Biochemist: The target is a bacterial DUF433 domain-containing protein: MNAHLITVDPEIHSGTPVFFGTRVPIRTLFDHLEAGDALEVFLDDFPSVSRDLAVAVLEEARTGLVADAHPA

The starting binder is a nanobody, numbered sequentially along its chain: QVQLVESGGGMVQPGGSLRLSCAASGFTFSKYYMSWVRRAPGKGPEWVSDIARKGKYTWYADSVKGRFTISRDNAKNTLYLQMNSLKPEDTALYYCARENLEPPPLYDHWGQGTQVTVSS

This is the structural model for those sequences.
Amino acid sequence: MNAHLITVDPEIHSGTPVFFGTRVPIRTLFDHLEAGDALEVFLDDFPSVSRDLAVAVLEEARTGLVADAHPA
Amino acid sequence: QVQLVESGGGMVQPGGSLRLSCAASGFTFSKYYMSWVRRAPGKGPEWVSDIARKGKYTWYADSVKGRFTISRDNAKNTLYLQMNSLKPEDTALYYCARENLEPPPLYDHWGQGTQVTVSS
């Protein structure tokens, strides 16, 4: 589990996973990118999320997808 | 000095509607996420809704989803909550709150609240 990237707290958006230290749902980053907006636009809209945190979440998603396809 | 002033509360019958406003001053309103939080008699604070700084993203507690709509007008420094299909359990003091942008994600400023009473 990526405890340093994500917070799940029943008091924050009813337990929806959010970026660590924020109230911004993880899903919102992907919704933003899927709508065709650049990462920089997301970071401007959500100043509580650092670039490093957002990139780390993207890298974890990539790593997890690849690991499922190629079990070590 | 940060100030948040709620208005628009009142008494309404079940099924009715109200529109709450929150006038913000003393800070750059458009840089902050904003929230509505309510406190029913004898209960602690209950989160109602969040809105992102530009108004494009909104979030709602399950108990109000589909009935309440949060919005903001950054040109007027005003936060809104449109409340439809009101129920007796929506009776509470409603607060406008500013979210802290630093960890942990706490509310760092609150208004005085505006009372909403839903009864027949």

Structural biologist: Every structure here, and every gain, loss or tie, is computed rather than measured.

Biochemist: With Y107F in the binder's CDR3, does the design still hold onto the target as well as before?

Structural biologist: Yes, and it is predicted to hold on better, so it becomes the parent sequence on which we build. Tyr107 only grazes the target's Arg23, and Phe107 does the same. The change removes a hydroxyl and keeps the aromatic ring, but the contacts don't explain the gain.

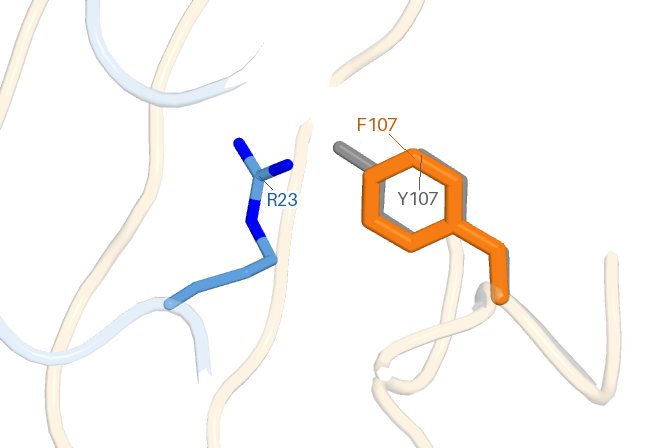
Y107F beside target Arg23, with the old side chain in gray, the new one in orange and the target in blue. Each close-up shows one of several predicted models, with close polar atoms joined by dashes; the text counts only contacts that most of the models share.

Biochemist: Does Y33Q/L101K retain, exceed or fall short of the parent sequence's binding?

Structural biologist: Its predicted binding falls short, and neither change is kept. In CDR1, Tyr33 lies against the target's Val24, Phe46, Pro47 and Ser48, with hydrogen bonds to the serine and its backbone. Gln33 merely brushes target Arg23, Val24 and Phe46. In CDR3, Leu101 rests on target Pro47, whereas Lys101 hardly reaches Ser48. Both changes give up nonpolar packing, so either could be responsible.

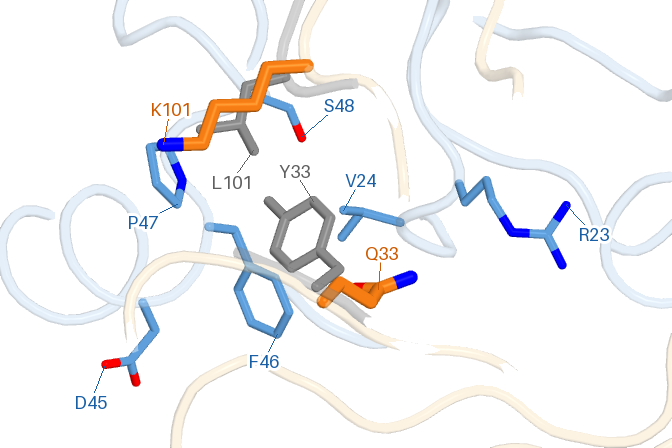
Y33Q/L101K with target Arg23, Val24, Phe46, Pro47 and Ser48.

Biochemist: What happens to affinity when F107I is introduced?

Structural biologist: Predicted affinity falls sharply, so Phe107 stays. The phenylalanine makes only glancing contact with target Arg23, yet with isoleucine the binder cannot be placed reliably on the target. Since tyrosine and phenylalanine both fare better, a flat ring may support the loop in a way that a branched aliphatic side chain cannot.

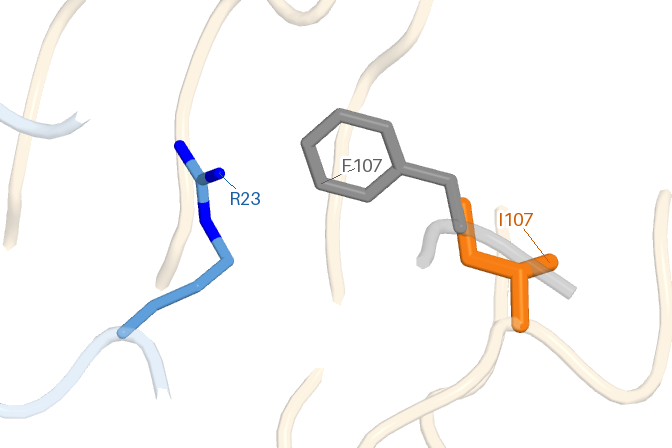
F107I next to target Arg23.

Biochemist: Does the design with A52G, in CDR2, hold on as well as the parent sequence?

Structural biologist: Yes, about as well in the prediction. The methyl group of Ala52 sits against target Phe46, while glycine makes no lasting contact. That small contact therefore seems dispensable, but with nothing gained, the parent sequence keeps Ala52.

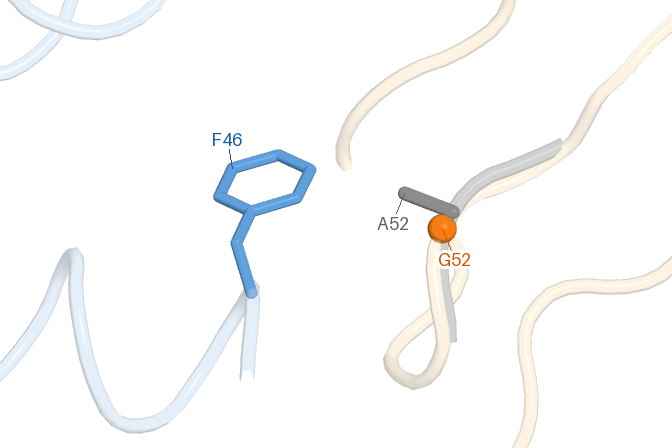
A52G next to target Phe46.

Biochemist: Does Y33V match, exceed or fall short of the parent sequence?

Structural biologist: It falls short in predicted binding and is set aside. Valine is hydrophobic, but lacks the reach of Tyr33 across target Val24, Phe46 and Pro47, and has no hydroxyl to offer Ser48. That may account for the loss, though the modelled complex is too uncertain to show what Val33 touches.

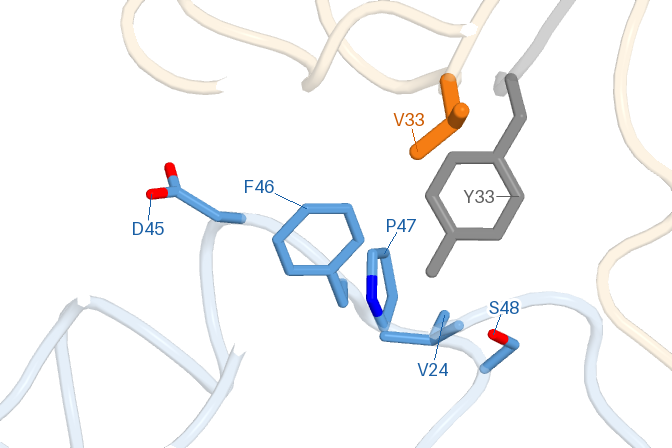
Y33V with target Val24, Phe46, Pro47 and Ser48.

Biochemist: What does Y33Q/P103N do to affinity?

Structural biologist: Computed affinity rises, and both changes join Phe107 in the parent sequence. Gln33 again trades the tyrosine's packing and hydrogen bonds for faint contacts. Pro103 rests on target Gly21, while Asn103 has no stable partner. Elsewhere in CDR3, Pro104 settles against target Ser48, Glu99 loses its salt bridge and packing with target Arg23, and Pro105 also leaves that arginine.

So many lost contacts don't readily explain a gain, though CDR3 may be settling into a more favorable position. Y33Q now appears in both a worse design and a better one, so the accompanying change matters, but neither change here is tested alone.

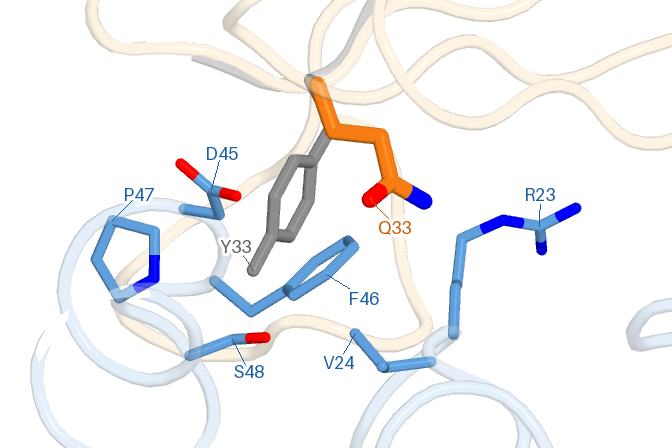
Y33Q with target Arg23, Val24, Phe46, Pro47 and Ser48.

Biochemist: With S35Y/K54S, does the binder still hold on as well?

Structural biologist: No, it is predicted to hold on far less well, and both changes are dropped. Ser35 scarcely meets target Arg23, and Tyr35 does pack against it. However, Lys54 forms salt bridges with target Asp44 and Asp45, while the short, neutral Ser54 only skims Asp45. Losing a positive charge at this acidic patch is a plausible cause, although the bulky tyrosine could also crowd its surroundings.

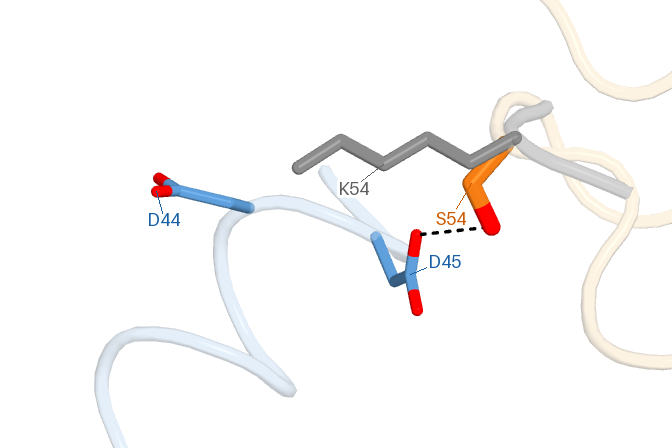
K54S with target Asp44 and Asp45.

Biochemist: Where does Y57R/E99D stand against the binding of the parent sequence?

Structural biologist: It falls far short in the prediction, so the parent sequence stands. Tyr57 packs against target Thr28 and Phe46 and hydrogen-bonds to His32, while Glu99 now only brushes target Ser48. The new design has no dependable placement from which to read contacts. I suspect that arginine replaces the aromatic ring poorly, but the shorter acid at position 99 may contribute.

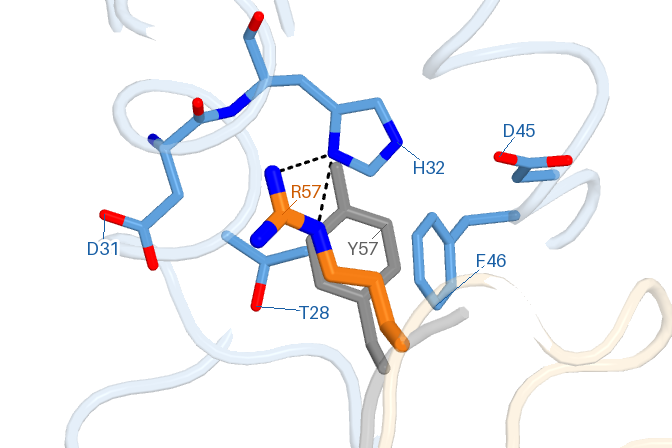
Y57R with target Thr28, Asp31, His32, Asp45 and Phe46.

Biochemist: How does affinity respond to R53N/K54H?

Structural biologist: Predicted affinity falls, and the pair is not carried forward. Arg53 makes a salt bridge with target Asp44, hydrogen-bonds to its backbone, and leans on Asp45 and Pro47. Asn53 engages only Asp45, through packing and a backbone hydrogen bond. His54 still lies against Asp45 but lacks the lysine's salt bridges. The binder's Leu101 gains contact with target Ser48, yet the result suggests that largely neutral side chains are poor substitutes for positive charges facing these aspartates.

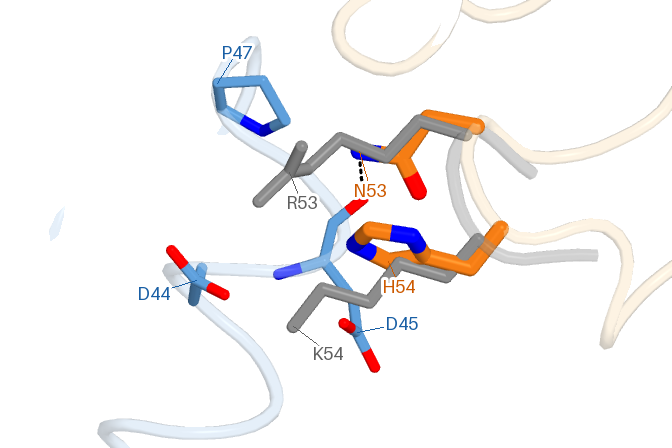
R53N/K54H with target Asp44, Asp45 and Pro47.

Biochemist: Does E99D/P105G keep as good a hold on the target?

Structural biologist: No, its modelled hold is weaker, so Glu99 and Pro105 remain. Pro105 fits against target Gly21 and Thr22, whereas Gly105 only grazes Ile12 and Arg23. Asp99 exchanges a slight touch on target Ser48 for packing against Arg23. The binder's Gln33 also gains a hydrogen bond to the Arg23 backbone, and its Pro104 reaches Gly21. Replacing rigid proline with flexible glycine may cost more than these contacts return, though the two changes cannot be separated.

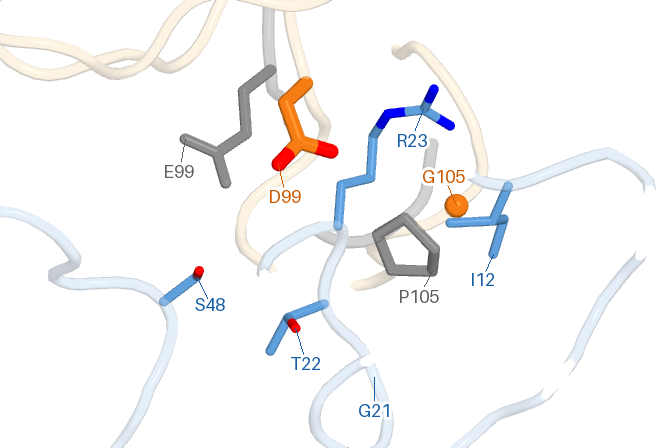
E99D/P105G with target Ile12, Gly21, Thr22, Arg23 and Ser48.

Biochemist: Does K56H retain the parent sequence's binding, exceed it or fall short?

Structural biologist: It roughly retains the predicted binding. Lys56 forms a salt bridge with target Asp37. His56 instead hydrogen-bonds to target Asp45 and packs against it, while the binder's Arg53 loses its packing there. The gains and losses appear to cancel, and Lys56 stays.

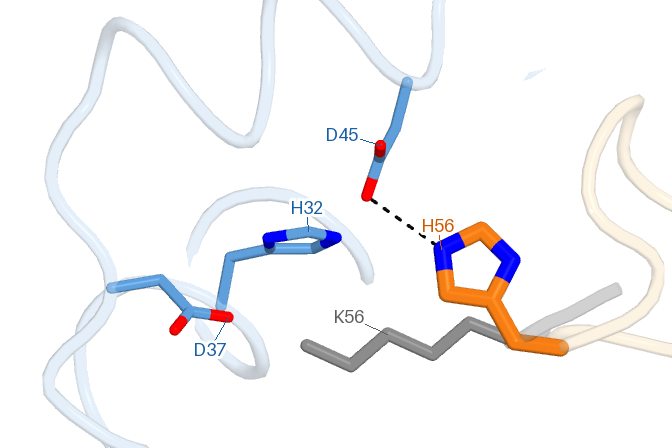
K56H with target His32, Asp37 and Asp45.

Biochemist: What happens to affinity with W59R?

Structural biologist: Computed affinity drops steeply, and Trp59 is kept. Its broad ring covers target His13, Pro25, Thr28 and Phe46, and with arginine no convincing bound arrangement emerges. Because this is a single change, it is good evidence that the position matters. The patch probably needs a large, mostly nonpolar face, which a flexible charged side chain cannot supply.

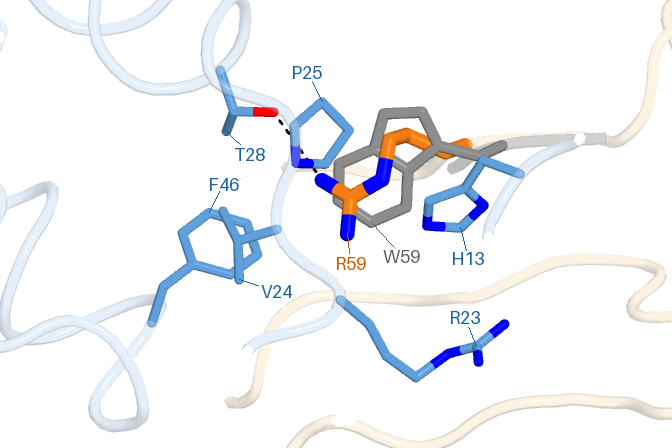
W59R with target His13, Pro25, Thr28 and Phe46.

Biochemist: With K31N in CDR1, does the design hold on as well as before?

Structural biologist: Yes, it is expected to hold on about equally well. Lysine and asparagine each make only marginal contact with target Pro47, which suggests a position at the rim where charge matters little. The parent sequence keeps Lys31.

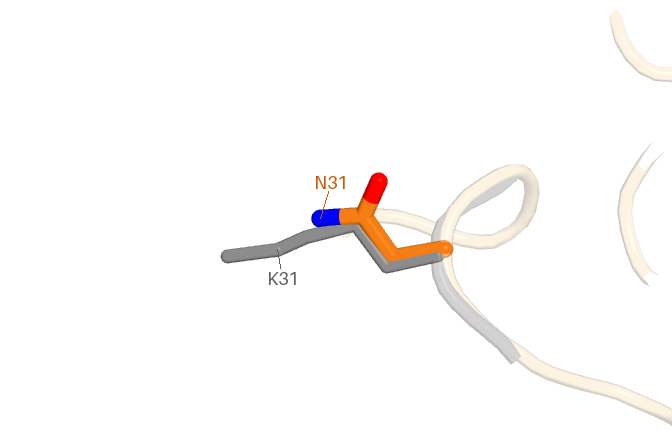
K31N, with no target residue near enough to be drawn.

Biochemist: How does K54N/P105N compare with the parent sequence?

Structural biologist: Its predicted binding falls far short, and it is discarded. It removes both the lysine that pairs with target Asp44 and Asp45 and the proline that rests on target Gly21 and Thr22. The binder's position is too uncertain to assign contacts to either asparagine. Weakening CDR2 and CDR3 together may explain the size of the loss, but the share of each is unknown.

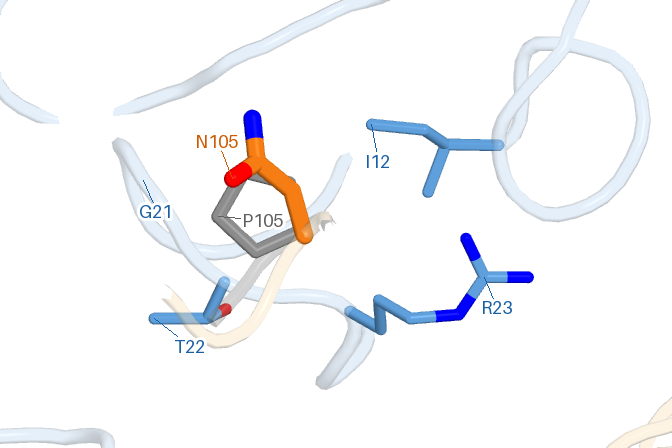
P105N with target Ile12, Gly21, Thr22 and Arg23.

Biochemist: What happens to affinity when F29L/K56R is introduced?

Structural biologist: Predicted affinity rises, and this becomes the parent sequence. Neither Phe29 nor Leu29 keeps contact with the target. At position 56, the salt bridge moves from target Asp37 to Asp45, and the binder's Gln33 gains a hydrogen bond to the backbone of target Arg23. Arginine's broad guanidinium group pairs well with carboxylates and may suit that site, but Leu29 could also help by adjusting CDR1, so the credit belongs to the pair.

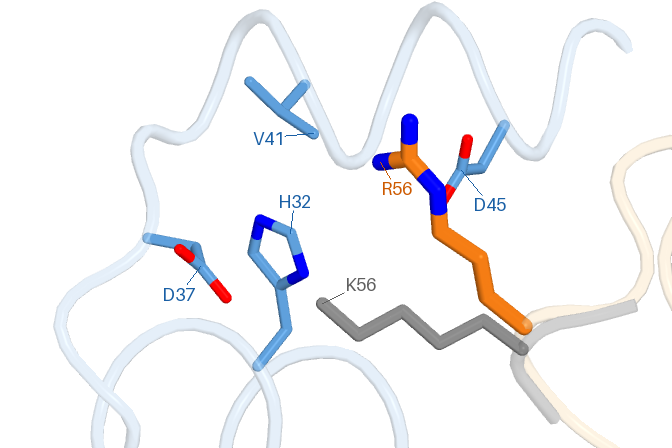
K56R with target His32, Asp37, Val41 and Asp45.

Biochemist: Does the Q33D design still hold onto the target as well?

Structural biologist: No, it is predicted to hold on less well, so Gln33 stays. Its amide can donate a hydrogen bond to the backbone of target Arg23, which a charged aspartate cannot, and Asp33 only brushes target Phe46. The binder's Arg53 also loses its bonds to target Asp44 and its packing on Asp45, bonding to the Asp45 backbone instead. New packing of binder Lys54 on target Asp45, and of binder Arg56 on target His32, apparently does not compensate.

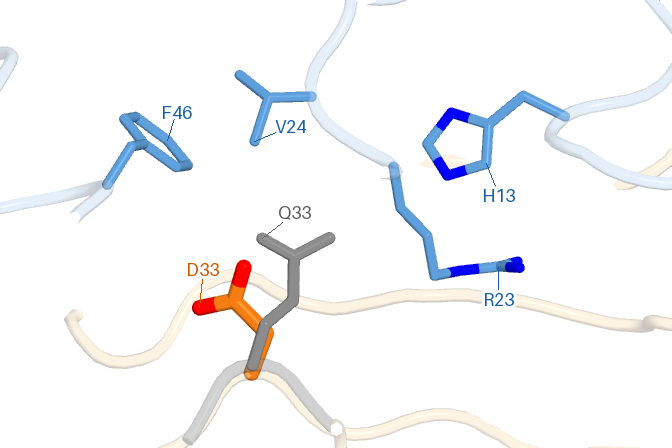
Q33D with target His13, Arg23, Val24 and Phe46.

Biochemist: Which design is best overall?

Structural biologist: The one carrying F29L/Y33Q/K56R/P103N/Y107F. Its predicted binding is far better than that of the starting nanobody, and its interface is modelled with confidence.

Its sequence is: QVQLVESGGGMVQPGGSLRLSCAASGFTLSKYQMSWVRRAPGKGPEWVSDIARKGRYTWYADSVKGRFTISRDNAKNTLYLQMNSLKPEDTALYYCARENLENPPLFDHWGQGTQVTVSS

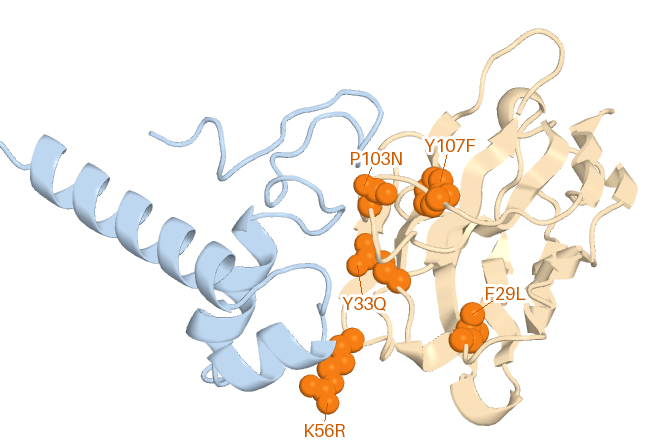
The whole final complex, with the target in pale blue, the binder in pale orange and the side chains that differ from the start as orange spheres.

Biochemist: So what does this target want from a binder?

Structural biologist: The predictions favor a CDR2 that combines positive charge with aromatic rings. The binder's Arg53 and Lys54 pair with target Asp44, and its Arg56 with Asp45. Its Tyr57 and Trp59 cover the target surface around Thr28 and Phe46, with the tyrosine also bonding to His32. Binder Trp47 and Asp50 meet target His13, and Asp50 pairs with Arg23, though neither binder position is tested.

In CDR3, they favor Pro104 against target Ser48, Pro105 against Gly21 and Thr22, and Phe107, which packs against Arg23 in the best design. In that setting, binder position 33 suits a glutamine able to bond to the target backbone, while positions 31 and 52 tolerate the changes tried.

The single changes argue against arginine at 59, isoleucine at 107, and valine or aspartate at 33. The paired changes argue, less directly, against removing the positive charges at 53 and 54, the ring at 57 or the proline at 105.